Client: What is the starting design, and how does it sit?

The target is a CBS domain-containing protein from Desulfobacterales: MESCKVKTVLMPFSSGVSLDYAVTPEDRLTHAVQLMLLYGINRIAVVKNGHPMGIVRLDDALEKLGLKKYV

The binder is an antibody Fv: VH: QVQLLESGGKLVKPGGSLRLSCAASGFTFGNSSMIWIRQAPGKGLEWISYIAPIPFFTIYADSLMGRFTISRDNAKNSLYLQMNSLRTEDTAVYYCARRPPRGGGFSESGRYIAHWGQGTLVTVSS VL: DIVMTQSPLSLPVTPGEPASISCRSSQSLVDEDGNHQLEWYLQKPGQSPQLLIYLASNRFSGVPDRFSGSGSGTDFTLKISRVEAEDAGVYYCMQSFEEPGTFGGGTKVEIK

Consultant: Every structure and binding verdict here comes from computation, not experiment. Numbering is sequential along each chain, and residues without a VH or VL tag are the target's.

The Fv sits mainly on the loop from S14 to V23. D20 takes hydrogen bonds from VH S33 and VH Y50 and a salt bridge from VH R99, while VL E32 and VL D33 pair with R43. Each variant builds on the incumbent, the best design so far.

Client: VH P55, in CDR-H2, rests against A22 and V23. Is VH P55A predicted to be a poorer binder?

Consultant: No, an equivalent one, so proline stays. Alanine makes no lasting contact, but VH P53 now meets D20, perhaps compensating.

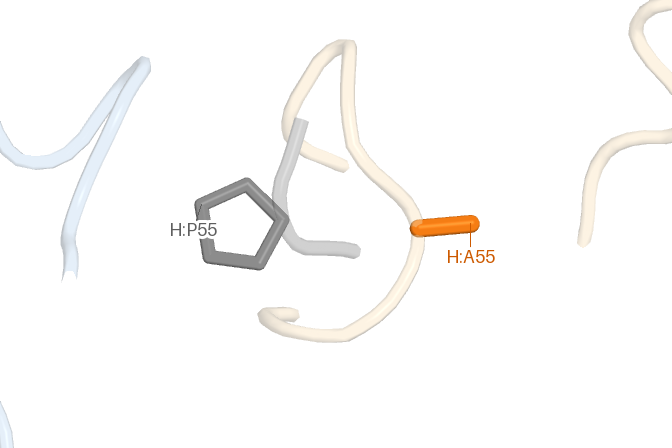
VH P55A, with no target residue near enough to draw; close-ups show old side chains gray, new ones orange and target residues blue. Each close-up shows one of several predicted models, with close polar atoms joined by dashes; the text counts only contacts that most of the models share.

Client: VH S33, in CDR-H1, hydrogen-bonds to D20. Could VH S33Y give a tighter hold?

Consultant: No, a looser predicted hold, and it is dropped. The pose becomes uncertain; a bulky ring may not fit beside D20.

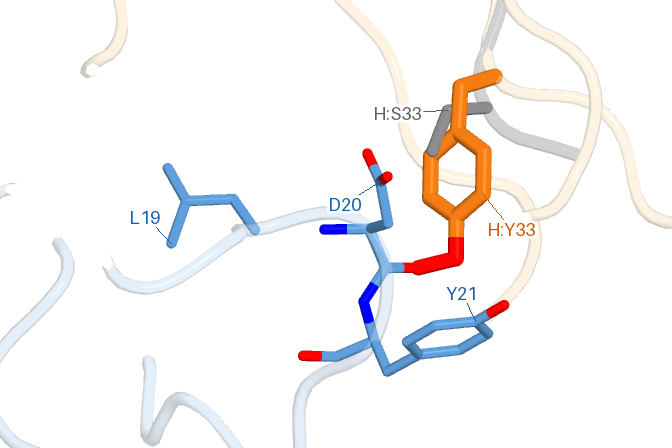
VH S33Y with target L19, D20 and Y21.

Client: VH G104, in CDR-H3, has no stable contact. What's the effect of VH G104S?

Consultant: Neutral, as predicted, so glycine stays. Serine only grazes L38, probably too lightly to matter.

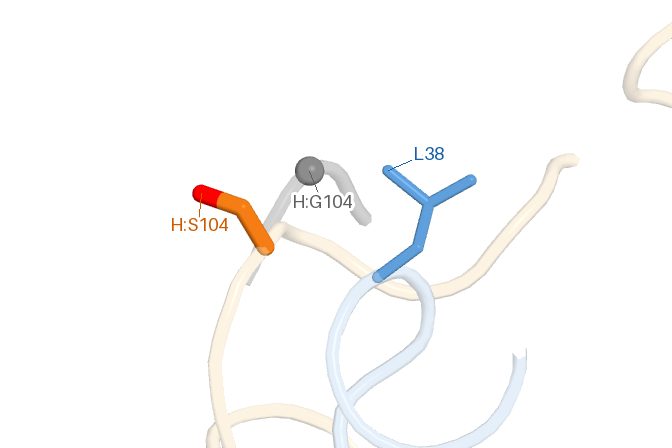
VH G104S with target L38.

Client: Neighbouring VH G103 also lacks a stable contact. Is VH G103Q a poorer binder?

Consultant: No, a better predicted binder, and the new incumbent. Glutamine finds no steady partner, but VH R102 gains a hydrogen bond to the Y39 backbone. Replacing flexible glycine may settle the loop.

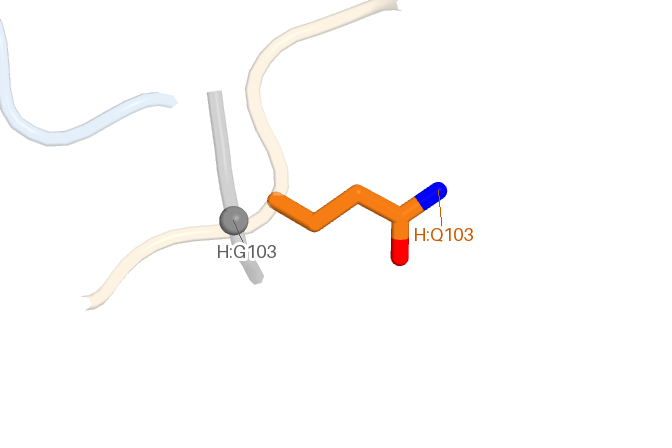
VH G103Q, with no target residue in drawing range.

Client: VL F97, in CDR-L3, lies against S15 and G16. Could VL F97L tighten the hold?

Consultant: No, the modelled hold is looser, so phenylalanine stays. No reliable pose emerges. A flat ring may cover this backbone better than branched leucine.

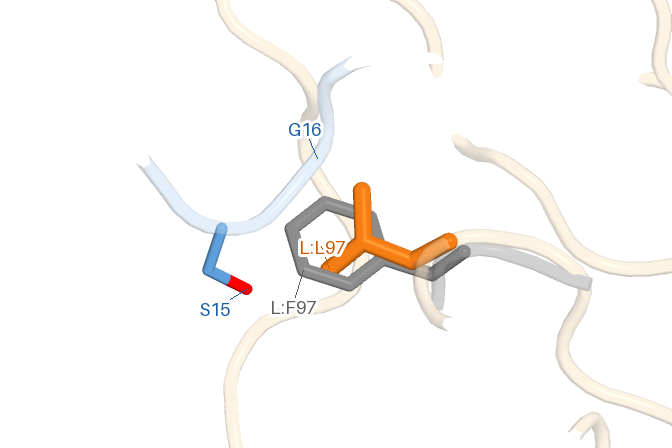
VL F97L with target S15 and G16.

Client: VH N31, in CDR-H1, has no steady partner. What does VH N31D do to binding?

Consultant: The predicted effect is neutral, and it isn't kept. Aspartate finds no partner either.

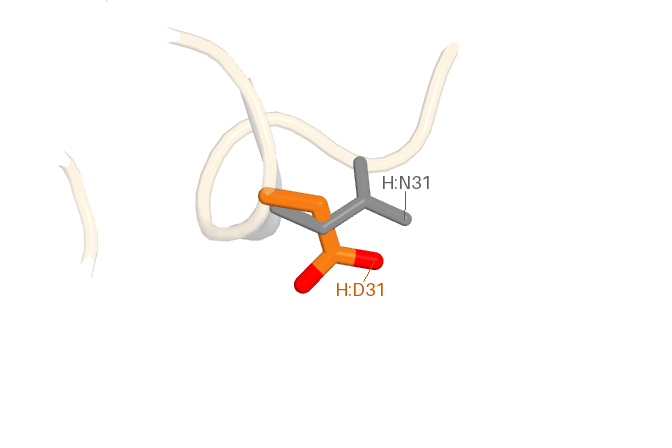
VH N31D, with no target residue close enough to show.

Client: VH F57, in CDR-H2, contacts L19, V47 and G50. Does VH F57A make a poorer binder?

Consultant: No, a better one in the predictions, and it becomes the incumbent. Alanine still touches V47, VH T58 gains a backbone-to-backbone hydrogen bond with G50, and VH I59 reaches L19 and P52. Removing the ring probably lets the loop draw closer. The VH R102 contact with I41 and the VL D33 salt bridge are lost.

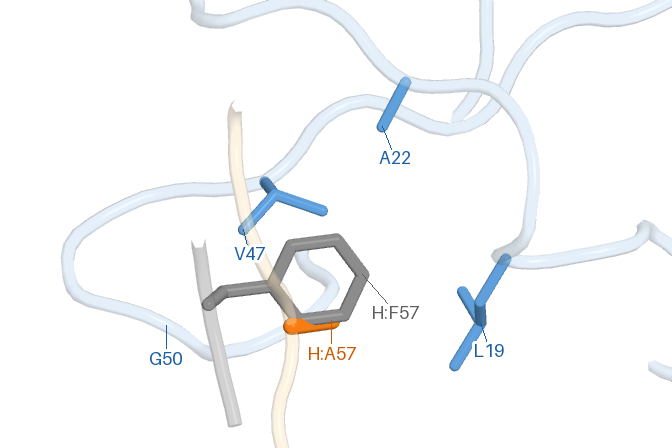
VH F57A with target L19, A22, V47 and G50.

Client: VH F56 brushes G50, and VH E108 has no stable contact. Could VH F56Y + VH E108N strengthen the hold?

Consultant: Yes, a tighter predicted hold, and both carry forward. Tyrosine still just brushes G50 and asparagine has no partner, so contacts don't explain the gain.

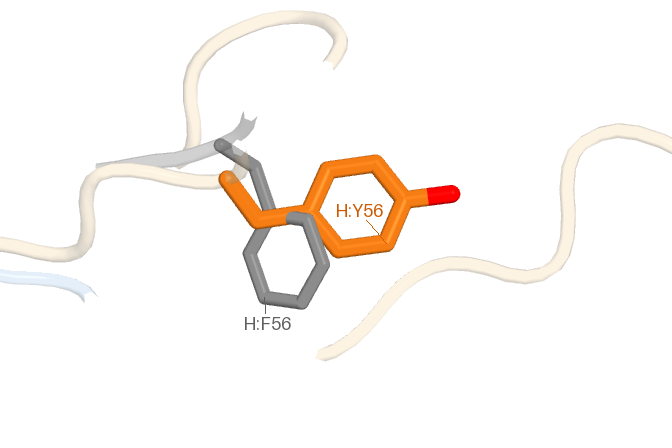
VH F56Y, with no target residue near enough to appear.

Client: VH A52 grazes L19, VH P101 grazes Y21, and VL F97 covers S15 and G16. What's the effect of VH A52S + VH P101V + VL F97Y?

Consultant: Positive, by prediction; all three join the incumbent. Serine still grazes L19, valine nestles against D20 and Y21, and tyrosine adds a hydrogen bond to the S15 backbone, while VH R102 loses its Y39 bond. This variant can't apportion the credit.

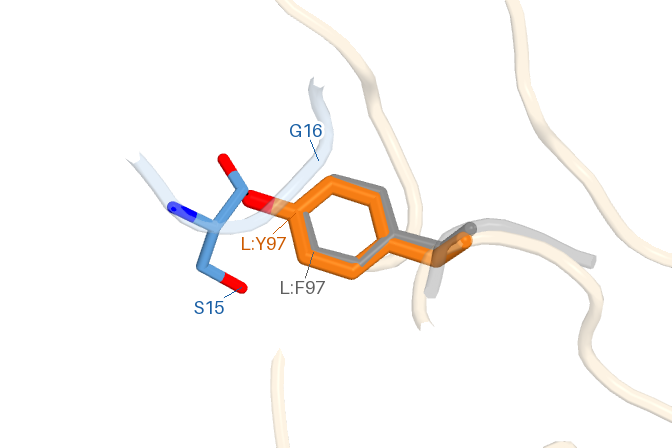
VL F97Y with target S15 and G16.

Client: VH R111, in CDR-H3, hydrogen-bonds to the G16 backbone and leans on S18. Is VH R111S a poorer binder?

Consultant: Yes, far poorer as modelled, so arginine stays. Serine merely skims D20. VH S109 picks up a G16 bond and VH V101 shifts from D20 toward Y39, but neither seems to replace arginine's long reach along the loop.

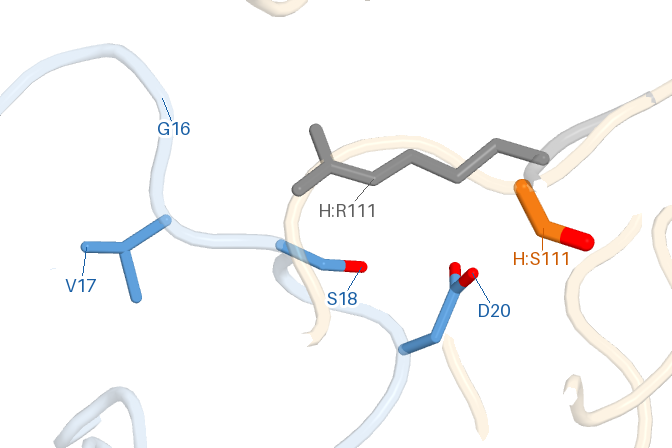
VH R111S with target G16, V17, S18 and D20.

Client: VH S33 bonds to D20, VH A57 touches L19 and V47, and VH T58 bonds to G50. Could VH S33T + VH A57Y + VH T58Q tighten the hold?

Consultant: No, the predicted hold is far looser, and none is kept. Threonine retains the D20 bond and tyrosine bonds to the L19 backbone, but the G50 bond goes, as do the VH I59 contacts with L19 and P52. Gains elsewhere don't compensate. A ring at VH 57 may push the loop out again, though no substitution is isolated.

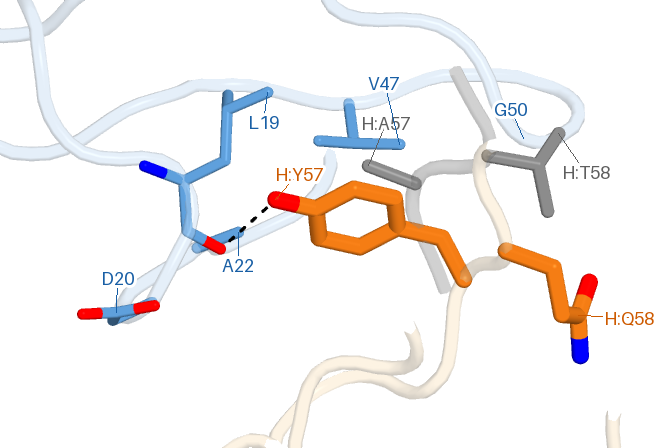
VH A57Y + VH T58Q with target L19, D20, A22, V47 and G50.

Client: VL E32, in CDR-L1, forms a salt bridge with R43, and VH S33 has its D20 bond. What's the effect of VH S33I + VL E32G?

Consultant: Strongly negative in the predictions, so both are dropped. There is no trustworthy pose. Isoleucine's side chain cannot hydrogen-bond and glycine has no charge, so either could be responsible.

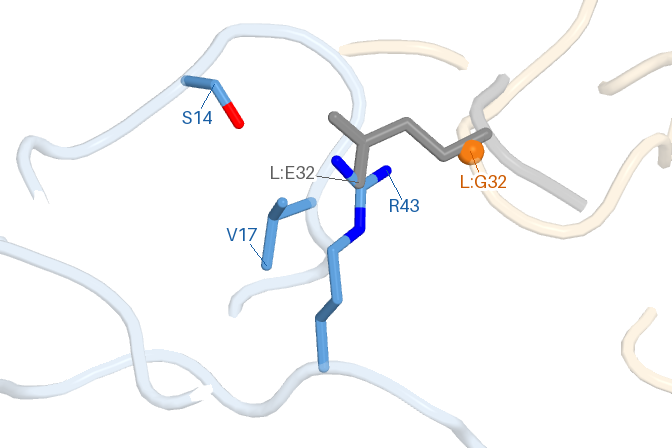
VL E32G with target S14, V17 and R43.

Client: VH Y56 skims V47 and G50, and VH Q103 skims Y39. Is VH Y56T + VH Q103F a poorer binder?

Consultant: Yes, a far poorer predicted binder, and the incumbent stands. Phenylalanine meets L38. Threonine bonds to the A22 backbone and contacts A22, V23 and V47, while VH P55 loses A22, V23 and T24, suggesting an unfavorable shift of CDR-H2.

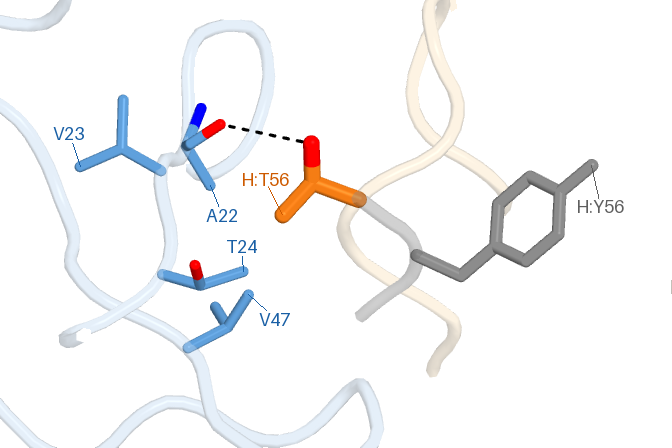
VH Y56T with target A22, V23, T24 and V47.

Client: VL Y97 covers S15 and G16 and bonds to the S15 backbone. Could reverting it, with VL Y97F, give a tighter hold?

Consultant: No, the computed hold stays similar, and tyrosine remains. Phenylalanine covers both residues without the bond, so the ring seems to be what counts. The earlier triple gain probably owes more to VH A52S, VH P101V or both.

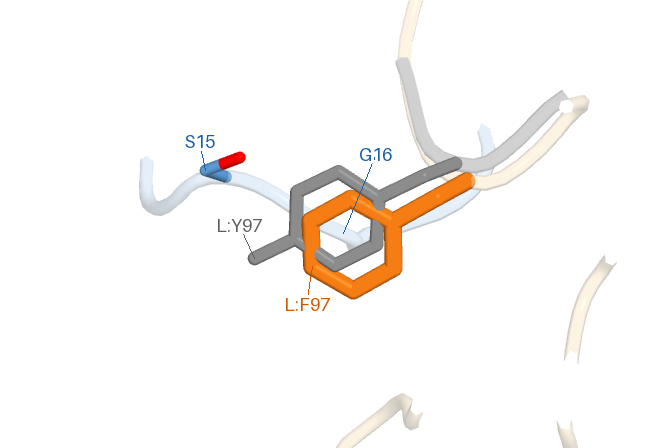
VL Y97F with target S15 and G16.

Client: VH R102 hydrogen-bonds to Y21 through its own backbone. What's the effect of VH R102F?

Consultant: Neutral, as modelled, so arginine stays. The bond persists, presumably because it needs no particular side chain.

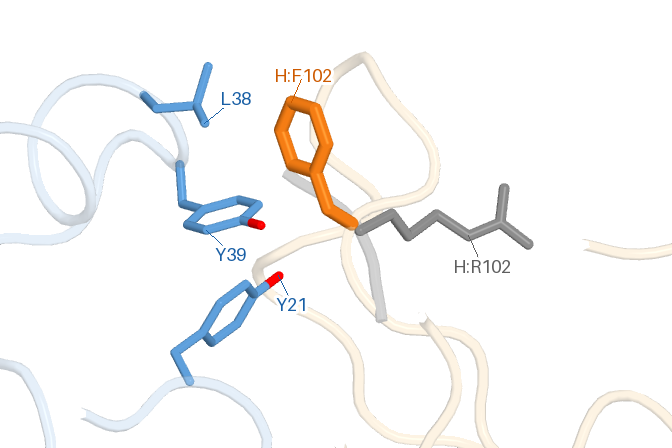
VH R102F with target Y21, L38 and Y39.

Client: VH Q103 only brushes Y39. Is VH Q103F alone a poorer binder?

Consultant: No, it is predicted to be equivalent, and isn't adopted. The ring lies against L38 and Y39 without evident benefit. That points to VH Y56T, alone or in combination, behind the pair's large loss.

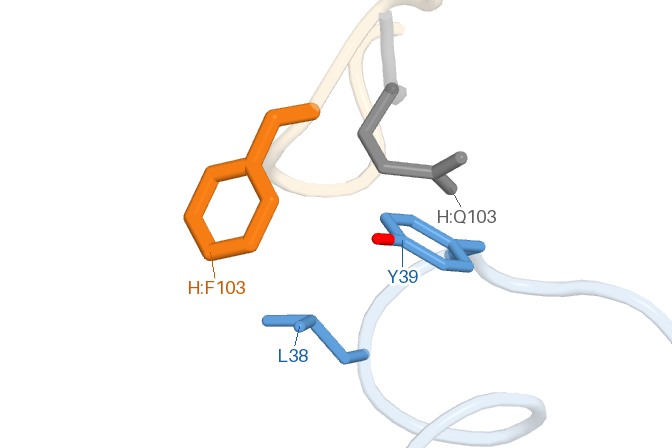
VH Q103F with target L38 and Y39.

Client: VL D31, in CDR-L1, grazes G16. Could VL D31Y tighten the hold?

Consultant: No, the predicted hold is similar, so aspartate stays. Tyrosine settles against G16, but VH R102 loses its Y21 bond, perhaps cancelling any gain.

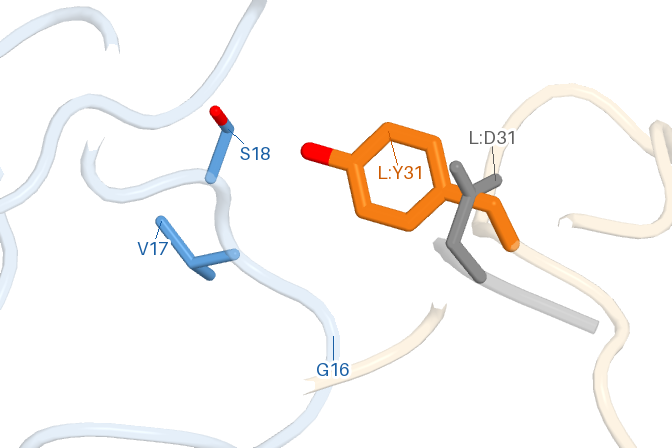
VL D31Y with target G16, V17 and S18.

Client: Which design is best overall?

Consultant: The one carrying VH A52S + F56Y + F57A + P101V + G103Q + E108N and VL F97Y. It is predicted to bind far better than the start, with a confidently modelled interface.

Its sequence is: VH: QVQLLESGGKLVKPGGSLRLSCAASGFTFGNSSMIWIRQAPGKGLEWISYISPIPYATIYADSLMGRFTISRDNAKNSLYLQMNSLRTEDTAVYYCARRPVRQGGFSNSGRYIAHWGQGTLVTVSS VL: DIVMTQSPLSLPVTPGEPASISCRSSQSLVDEDGNHQLEWYLQKPGQSPQLLIYLASNRFSGVPDRFSGSGSGTDFTLKISRVEAEDAGVYYCMQSYEEPGTFGGGTKVEIK

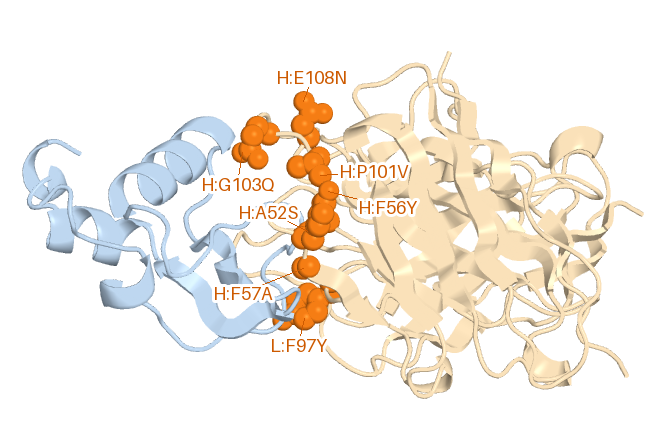
The final complex, target pale blue and binder pale orange, with side chains that differ from the start as orange spheres.

Client: So what does this target want from a binder?

Consultant: The predictions favor a polar grip on D20, from a small serine at VH 33, tyrosine at VH 50 and arginine at VH 99, though the last two are never varied. Along S15 to S18, they favor arginine at VH 111 and an aromatic ring at VL 97. Near V47, a small residue at VH 57 seems to let VH T58 and VH I59 reach G50, L19 and P52. The best design also has valine at VH 101 against D20 and Y21, and an acid at VL 32 facing R43, though neither is varied alone.

VH 102 and VH 104 tolerate the changes tried, and glutamine or phenylalanine serves at VH 103. The predictions argue against bulk at VH 33 or VH 57, leucine at VL 97, shortening VH R111, and probably threonine in place of the ring at VH 56.